# Mutating a minibinder against a Lachnospiraceae DUF7666 domain-containing protein

Target sequence: MKAIKAFNSDLCATLGKGVMQYEPGKTYKESEAKCARNGFHCAENPLCALGYYSGLDSRFFIVEAGGEVNQDGNGTRISCTEITLLKEITRIQLAALACEYIRKHPDREEKGTHLNRDVGSVNLKGDFIIVRGKEPRGRGVKGSYIFLIEEKRDSLEIESIQALYVDGTKIKADKYYRLRGGAICKEKN

Starting binder: MSKKLSKSVARKARAKAEEQDNGSTQPKFLILKSGTSVLLMIKPHKTDDGLEAEVEYFSSAEFDNN

Here is the predicted structure of the unmutated complex.
């Protein structure tokens, strides 16, 4: 199954009691005799990958999880005995996948500091925030990204999604922008 | 089969976004009729001939589970 795995800047991640070095495109195997609890860890929900490594120098891959595959209740956390690094993605590409995951699974549990209901902000250049609601509102510092996810009026289903880059001109720093009826409005005055 | 459809859809989405993105630096998040999404970003880079801009395309189809 395809999932997201997070790494530090050197493409290393924890494996059991240690840290393992990974390489793009390679497949790795963990034997059942080494304890299945210490298998390779990844996430079906892209936002859950940020629970492992979340700093701006973190690296992310789309992976294929195989062998013996175990998931938590909603499949948000994966442990597996075989893993292949398929494609490196950027932090903003991870955010886009997270928005698509929410669109496909609007009723699944939402977790983490990068997803807010109704109102949210991002205070770090190169980082992102996802704000979800009936009329979601977001703001950010210059160089950050805002993803607004509009829900349908009477359900959790998704009506529209818009991405904003805070460039300081078209999208001004520290100003709220709201998504309603598929359209972006600058709030105030 | 799905490979052929994905390539055709991706090509059409890229062409449409490039038409709409004349001079814009804002990303585009597009939901396609096929049920996938695409993130488009302008990525400037330097070449021997000066500064050029490239539209970076990223499809959610790369992450889909069957």
């Amino acid at each position: 199954m395809k999932a997201i795995k997070a790494f530090n800047s050197d493409l290393c991640a924890t494996l059991g009691k240690g840290v393992m070095q990974y390489e793009p495109g390679k497949t790795y195997k963990e034997s059942e005799a080494k304890c299945a609890r210490n298998g390779f860890h990844c996430a079906e929900n892209p936002l859950c990958a940020l629970g492992y490594y979340s700093g701006l120098d973190s690296r992310f891959f789309i992976v294929e999880a195989g062998g013996e595959v175990n998931q938590d209740g909603n499949g948000t956390r994966i442990s597996c005995t075989e893993i292949t690094l398929l494609k490196e993605i950027t932090r903003i590409q991870l955010a886009a996948l997270a928005c698509e995951y929410i669109r496909k699974h609007p009723d699944r549990e939402e977790k983490g500091t990068h997803l807010n209901r109704d109102v949210g902000s991002v205070n770090l250049k190169g980082d992102f925030i996802i704000v979800r609601g009936k009329e979601p509102r977001g703001r950010g510092v210059k160089g950050s990204y805002i993803f607004l996810i509009e829900e349908k009026r009477d359900s959790l289903e998704i009506e529209s999604i818009q991405a904003l880059y805070v460039d300081g001109t078209k999208i001004k720093a520290d100003k709220y922008y709201r998504l309603r009826g598929g359209a972006i409005c600058k709030e105030k005055n | 089969m799905s490979k052929k459809l994905s390539k055709s859809v991706a090509r059409k989405a890229r062409a449409k976004a490039e038409e709409q993105d004349n001079g814009s630096t804002q990303p585009k998040f597009l939901i396609l009729k096929s049920g996938t999404s695409v993130l488009l970003m302008i990525k400037p880079h330097k070449t021997d001939d000066g500064l050029e801009a490239e539209v970076e395309y990223f499809s959610s189809a790369e992450f889909d589970n069957n």

All structures and binding effects described here were computed; none were measured.

## Candidate 1: p.Gln20Met and p.Phe63Leu

The starting binder was the first incumbent, the design to beat. Its Gln20 had no lasting target contact, while loop residue Phe63 lay against target Lys2, Ala3, Ile4, Pro46, Ile62 and Leu97. For predicted binding, the pair was about neutral, and the incumbent stayed.

Met20 made no stable contact either. Leu63 kept all of phenylalanine's partners except Pro46, suggesting that this largely hydrophobic patch did not require a ring.

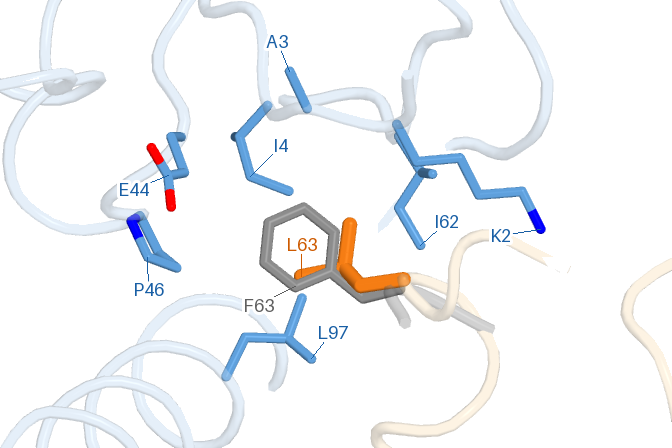
Binder p.Phe63Leu beside target Ile4, Pro46, Ile62 and Leu97, with the old side chain gray, the new one orange and target residues blue. Here and below, any dashes link polar atoms that lie close in one sampled model; the description keeps to bonds found in a majority of the models.

## Candidate 2: p.Phe29Asn and p.Thr36Asn

In the binder's first strand, Phe29 rested on target Ala96, Cys99 and Ile161; in the second, Thr36 grazed target Glu100 and Arg103. Introducing both mutations greatly decreased predicted affinity.

No reliable complex emerged. A small polar amide probably suited Phe29's nonpolar surroundings poorly, although p.Thr36Asn may have contributed.

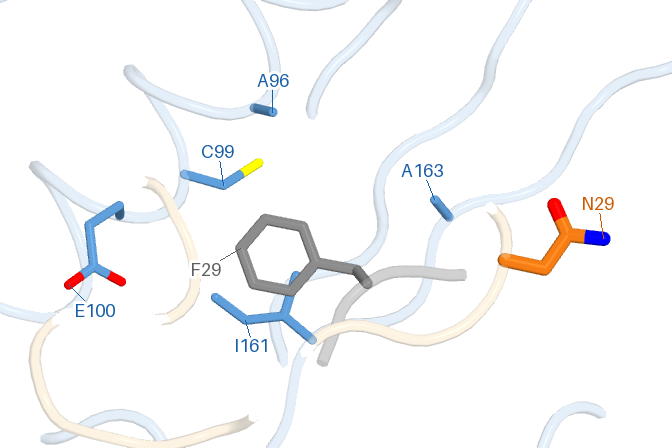
p.Phe29Asn, overlaid on the incumbent's pose, with target Ala96, Cys99 and Ile161.

## Candidate 3: p.Ser24Met and p.Glu56Val

Binder Ser24, in a loop, brushed target Lys170, and Glu56, in the third strand, brushed target Gln93. With these substitutions, predicted binding suffered.

Met24 just reached target Asp167, and Val56 remained marginally in touch with Gln93. Elsewhere, binder Pro27 and Met41 lost contact with target Tyr145. That loss may have mattered, but the local contacts did not explain it.

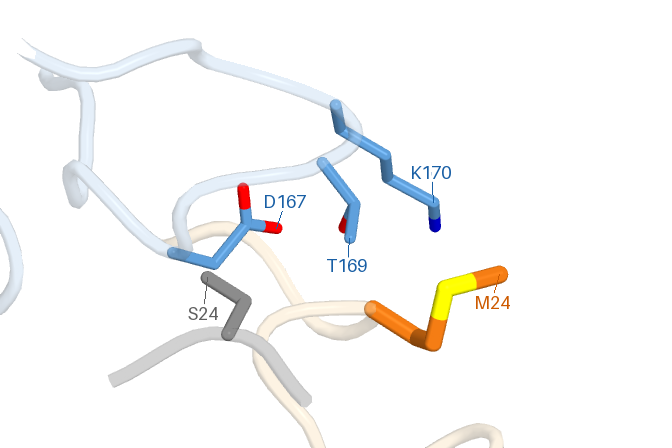
p.Ser24Met, with the old binder overlaid on the new pose, near target Asp167, Thr169 and Lys170.

## Candidate 4: p.Phe29Leu and p.Asp64Glu

Binder Phe29 spanned target Ala96, Cys99 and Ile161, while loop residue Asp64 skimmed target Lys2. For binding, the combination was predicted to be detrimental.

Leu29 retained only Ile161. Glu64 formed a salt bridge with target Lys104 but also approached the like-charged Glu100. Reduced hydrophobic coverage, repulsion or both could have outweighed the new bridge.

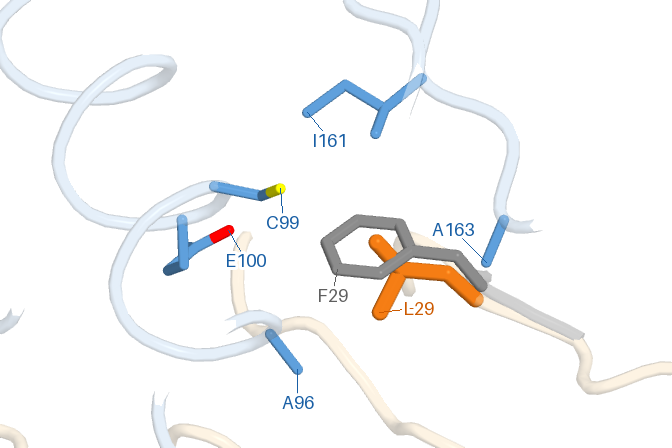
p.Phe29Leu with target Ala96, Cys99 and Ile161.

## Candidate 5: p.Leu39Tyr and p.Phe58Tyr

Binder Leu39, in the second strand, met target helix residues Ile92 and Ala96. Phe58, in the third, covered target Lys87, Ile89, Gln93 and Leu97. Introducing the tyrosines sharply decreased the expected affinity.

The binder could not be placed with confidence. Both mutations added a hydroxyl, and the one at position 39 added considerable bulk, which a close fit against the helix might not have allowed.

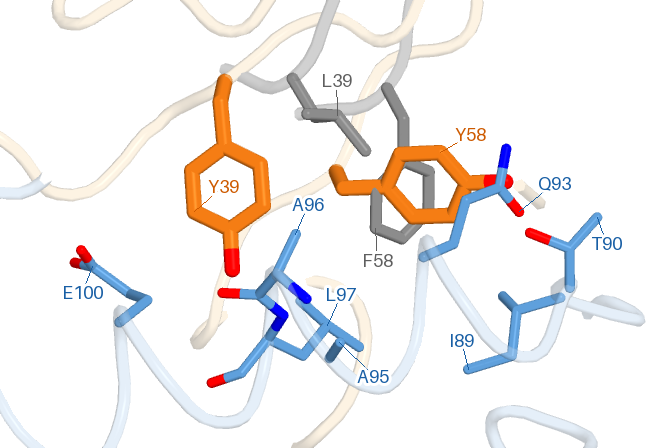
p.Phe58Tyr and p.Leu39Tyr, overlaid on the incumbent's pose, with target Ile89, Gln93, Ala96 and Leu97.

## Candidate 6: p.Phe29Val and p.Glu62His

Binder Phe29 occupied the patch around target Ala96, and binder Glu62, in a loop, made a salt bridge with target Lys87. Modelled binding suffered severely when both were replaced.

No dependable arrangement was found. Valine was probably too short to cover the patch, and histidine lacked the negative charge that had complemented Lys87.

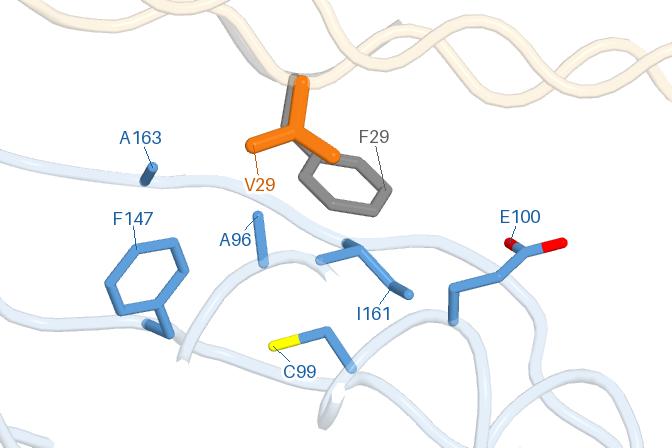
p.Phe29Val with target Ala96, Cys99, Phe147 and Ile161.

## Candidate 7: p.Met41Gln and p.Ser60Gly

Binder Met41, in the second strand, leaned on target Ile92 and Tyr145, and loop residue Ser60 adjoined target Glu100. For predicted binding, these mutations were strongly detrimental.

The binding geometry was uncertain. Glutamine may have brought an unsatisfied polar group to a hydrophobic contact, while glycine may have loosened the loop.

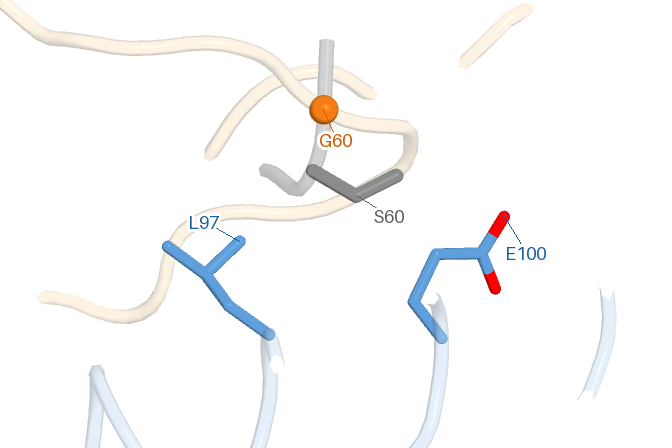
p.Ser60Gly, overlaid on the incumbent's pose, with target Leu97 and Glu100.

## Candidate 8: p.Gly35Ser and p.Asn65Leu

The backbone of binder Gly35, in the second strand, hydrogen-bonded to target Arg103. Asn65, in the binder's tail, touched target Met1 and Lys2 and hydrogen-bonded to the Lys2 backbone. Introducing the pair greatly decreased computed affinity.

No trustworthy complex resulted. Leucine's side chain could not hydrogen-bond, and serine might have disfavored a backbone shape accessible to glycine.

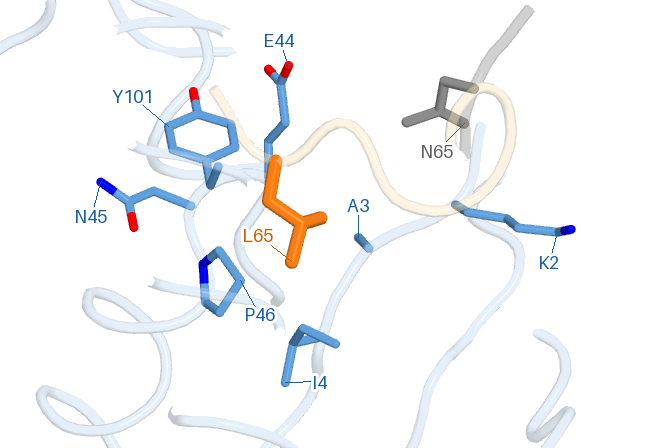
p.Asn65Leu, overlaid on the incumbent's pose, with target Lys2, Ala3 and Ile4.

## Candidate 9: p.Phe29Tyr and p.Asn65Glu

These mutations replaced the binder's ring against target Ala96, Cys99 and Ile161 and its amide beside the target Lys2 backbone. Predicted binding suffered badly.

The binder's position remained unresolved. Tyrosine preserved the ring, but its hydroxyl may have lacked room or a partner. Glutamate, unlike asparagine, could not ordinarily donate a side-chain hydrogen bond.

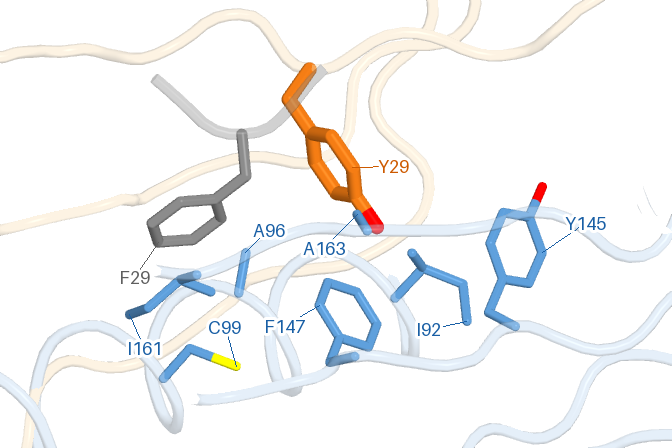
p.Phe29Tyr, overlaid on the incumbent's pose, with target Ala96, Cys99, Tyr145 and Ile161.

## Candidate 10: p.Ser24Asp and p.Ser37Glu

Binder Ser24 lay just within reach of target Lys170, and Ser37, in the second strand, hydrogen-bonded to target Glu100. For binding, the acidic substitutions were predicted to be highly detrimental.

No credible binding mode appeared. Glu37 would have put a longer, negatively charged side chain beside Glu100, a plausible cause, though Asp24 could not be excluded.

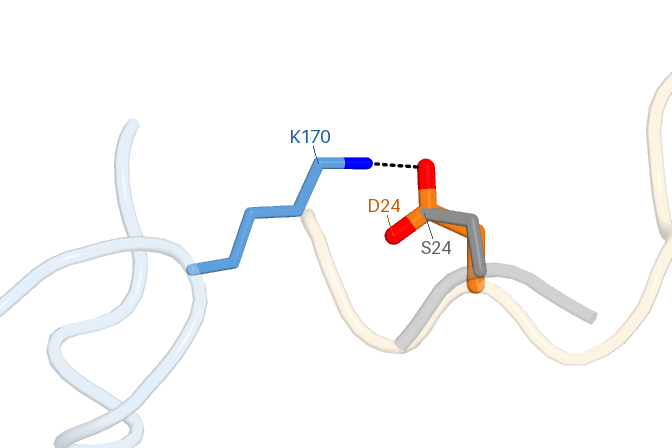
p.Ser24Asp with target Lys170.

## Candidate 11: p.Phe58Leu and p.Asn65Val

Binder Phe58 stretched across target Lys87, Ile89, Gln93 and Leu97, while Asn65 bonded to the target Lys2 backbone. Introducing leucine and valine decreased predicted affinity by a wide margin.

The complex could not be modelled reliably. Leucine may have covered too little of Phe58's broad site, and valine, like the earlier replacements at position 65, lacked a side-chain hydrogen-bond donor.

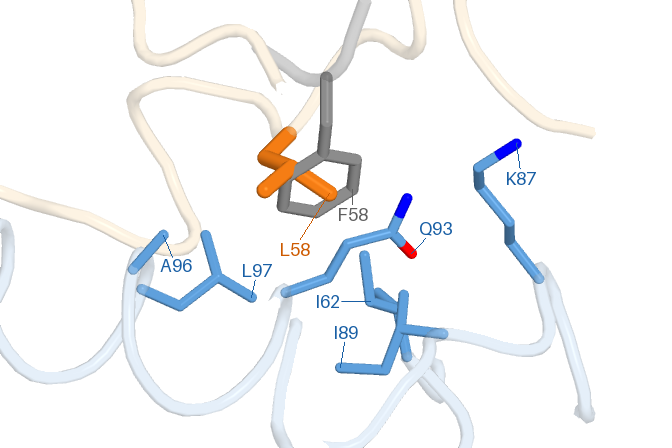
p.Phe58Leu, overlaid on the incumbent's pose, with target Lys87, Ile89, Gln93 and Leu97.

## Candidate 12: p.Glu52Asp and p.Phe63Leu

Binder Glu52, in the third strand, had no persistent target partner; Phe63 filled the patch around target Ile4, Pro46 and Leu97. Predicted binding was essentially unaffected, and the starting binder remained the incumbent.

Asp52 found no partner either. As in candidate 1, Leu63 gave up only Pro46 while binder Phe58 gained target Ile62, which perhaps compensated.

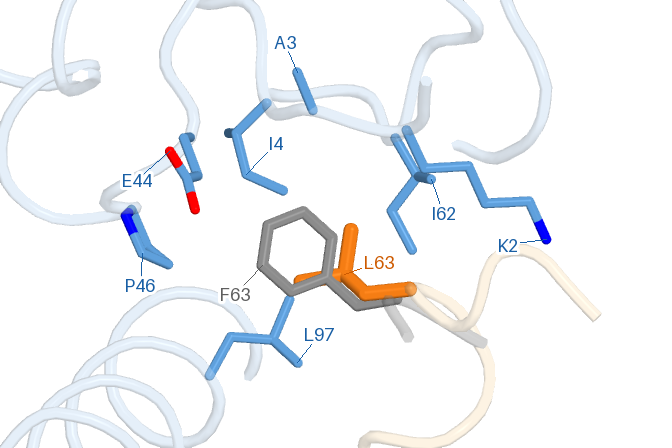
p.Phe63Leu with target Lys2, Ile4, Pro46, Ile62 and Leu97.

## Candidate 13: p.Gly35Tyr and p.Asp64Trp

Binder Gly35 bonded through its backbone to target Arg103, and Asp64 made glancing contact with target Lys2. For modelled binding, the aromatic pair was very detrimental.

No well-defined complex formed. Together with candidate 8, this suggested that position 35 might tolerate side chains poorly, although the bulky Trp64 offered another explanation.

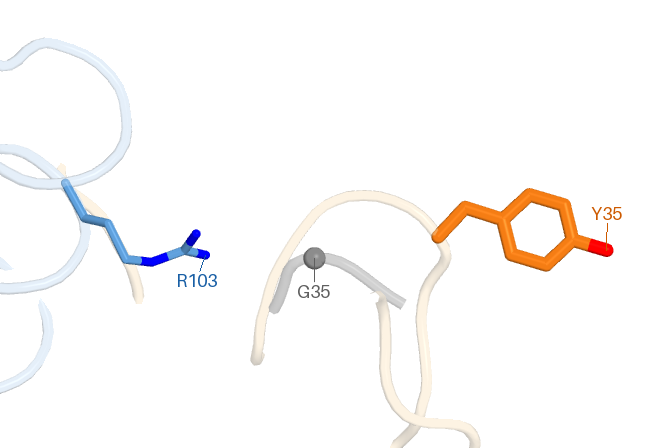
p.Gly35Tyr, overlaid on the incumbent's pose, with target Arg103.

## Candidate 14: p.Lys28Leu and p.Ser37Gly

Binder Lys28, in the first strand, had no consistent target contact, while Ser37 hydrogen-bonded to target Glu100. Introducing these mutations greatly increased predicted affinity, and this candidate became the incumbent.

Gly37 bonded to Glu100 through its backbone; Leu28 had no regular target partner. Binder Asn22 gained hydrogen bonds to target Asp167 and Thr169, and Ser24 met target Tyr165, although Gln26 lost its bond to the Tyr165 backbone. Glycine may have let the strand sit closer to the target helix, or leucine may have stabilized the binder's sheet. Neither was tested alone.

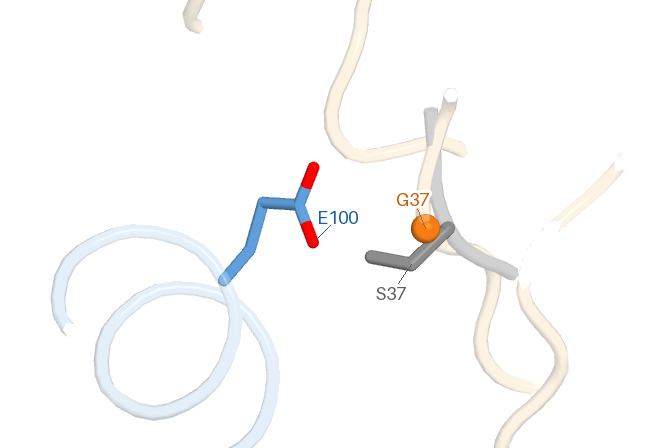
p.Ser37Gly with target Glu100.

## Candidate 15: p.Phe29His and p.Leu39Val

In the new incumbent, Phe29 still met target Ala96, Cys99 and Ile161, and Leu39 contacted target Ile92, Gln93 and Ala96. With these replacements, computed binding suffered heavily.

The binder had no convincing placement. A more polar ring and a shorter aliphatic side chain probably weakened the neighboring hydrophobic contacts around Ala96.

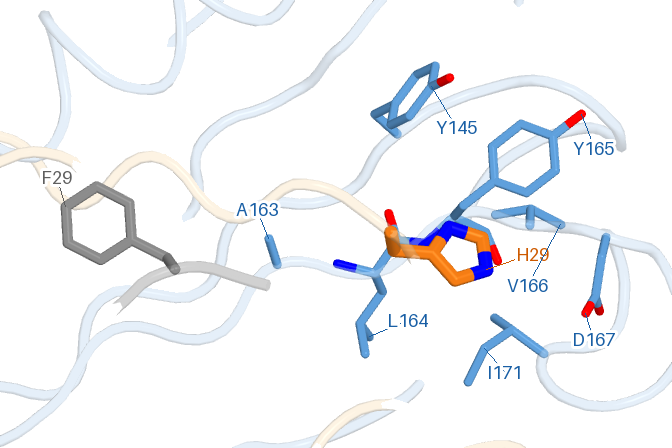
p.Phe29His, overlaid on the incumbent's pose, with target Tyr145, Ala163, Leu164 and Tyr165.

## Candidate 16: p.Lys16Phe and p.Phe63Leu

Lys16, in the binder's helix, had no sustained target contact, and Phe63 occupied its patch around target Ile4, Pro46 and Leu97. For predicted binding, the pair was beneficial, and this candidate became the incumbent.

Phe16 did not engage the target steadily, Leu63 again relinquished Pro46, and the contacts recently gained by binder Asn22 and Ser24 disappeared. The contacts therefore did not explain the gain. Because pairs containing p.Phe63Leu had been neutral before, an indirect effect of Phe16 was plausible, but the background had also changed.

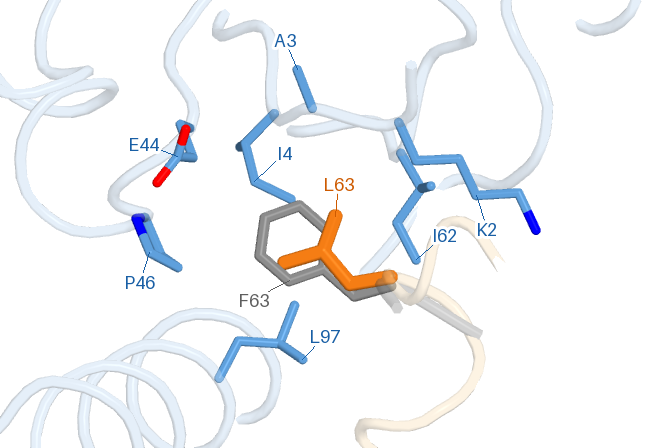
p.Phe63Leu with target Ala3, Ile4, Pro46, Ile62 and Leu97.

## The final design and the target's preferences

Candidate 16 was the best overall, carrying p.Lys16Phe, p.Lys28Leu, p.Ser37Gly and p.Phe63Leu. Its interface was modelled confidently, and its predicted binding far surpassed the starting binder's.

Final binder: MSKKLSKSVARKARAFAEEQDNGSTQPLFLILKSGTGVLLMIKPHKTDDGLEAEVEYFSSAELDNN

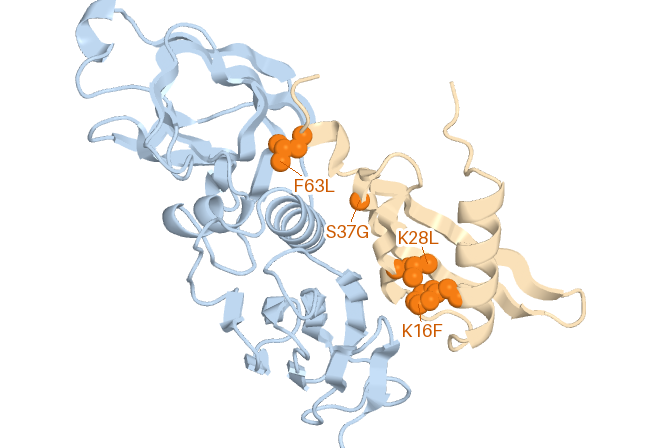
The final complex, with the target pale blue, the binder pale orange and the mutated side chains as orange spheres.

Since mutations came in pairs, preferences at single positions remained inferences. The predictions favored a hydrophobic binder face: Phe29 against target Ala96 and Ile161, Leu39 against Ile92 and Ala96, Met41 against Tyr145, and Phe58 against Ile62, Ile89 and Leu97. Position 63 accepted leucine or phenylalanine. Binder Pro27, never varied, extended this face to target Tyr145 and Ala163 through Tyr165.

Around that face, the predictions favored glycines at binder positions 35 and 37, whose backbones bonded to target Arg103 and Glu100, along with Ser60 beside Glu100, an acidic residue at 62 for target Lys87, and Asn65 for the target Lys2 backbone. They disfavored candidates that shrank or added polarity to the contacts at 29, 39, 41 and 58, gave position 35 a side chain, removed the amide at 65, or brought negative charge near target Glu100.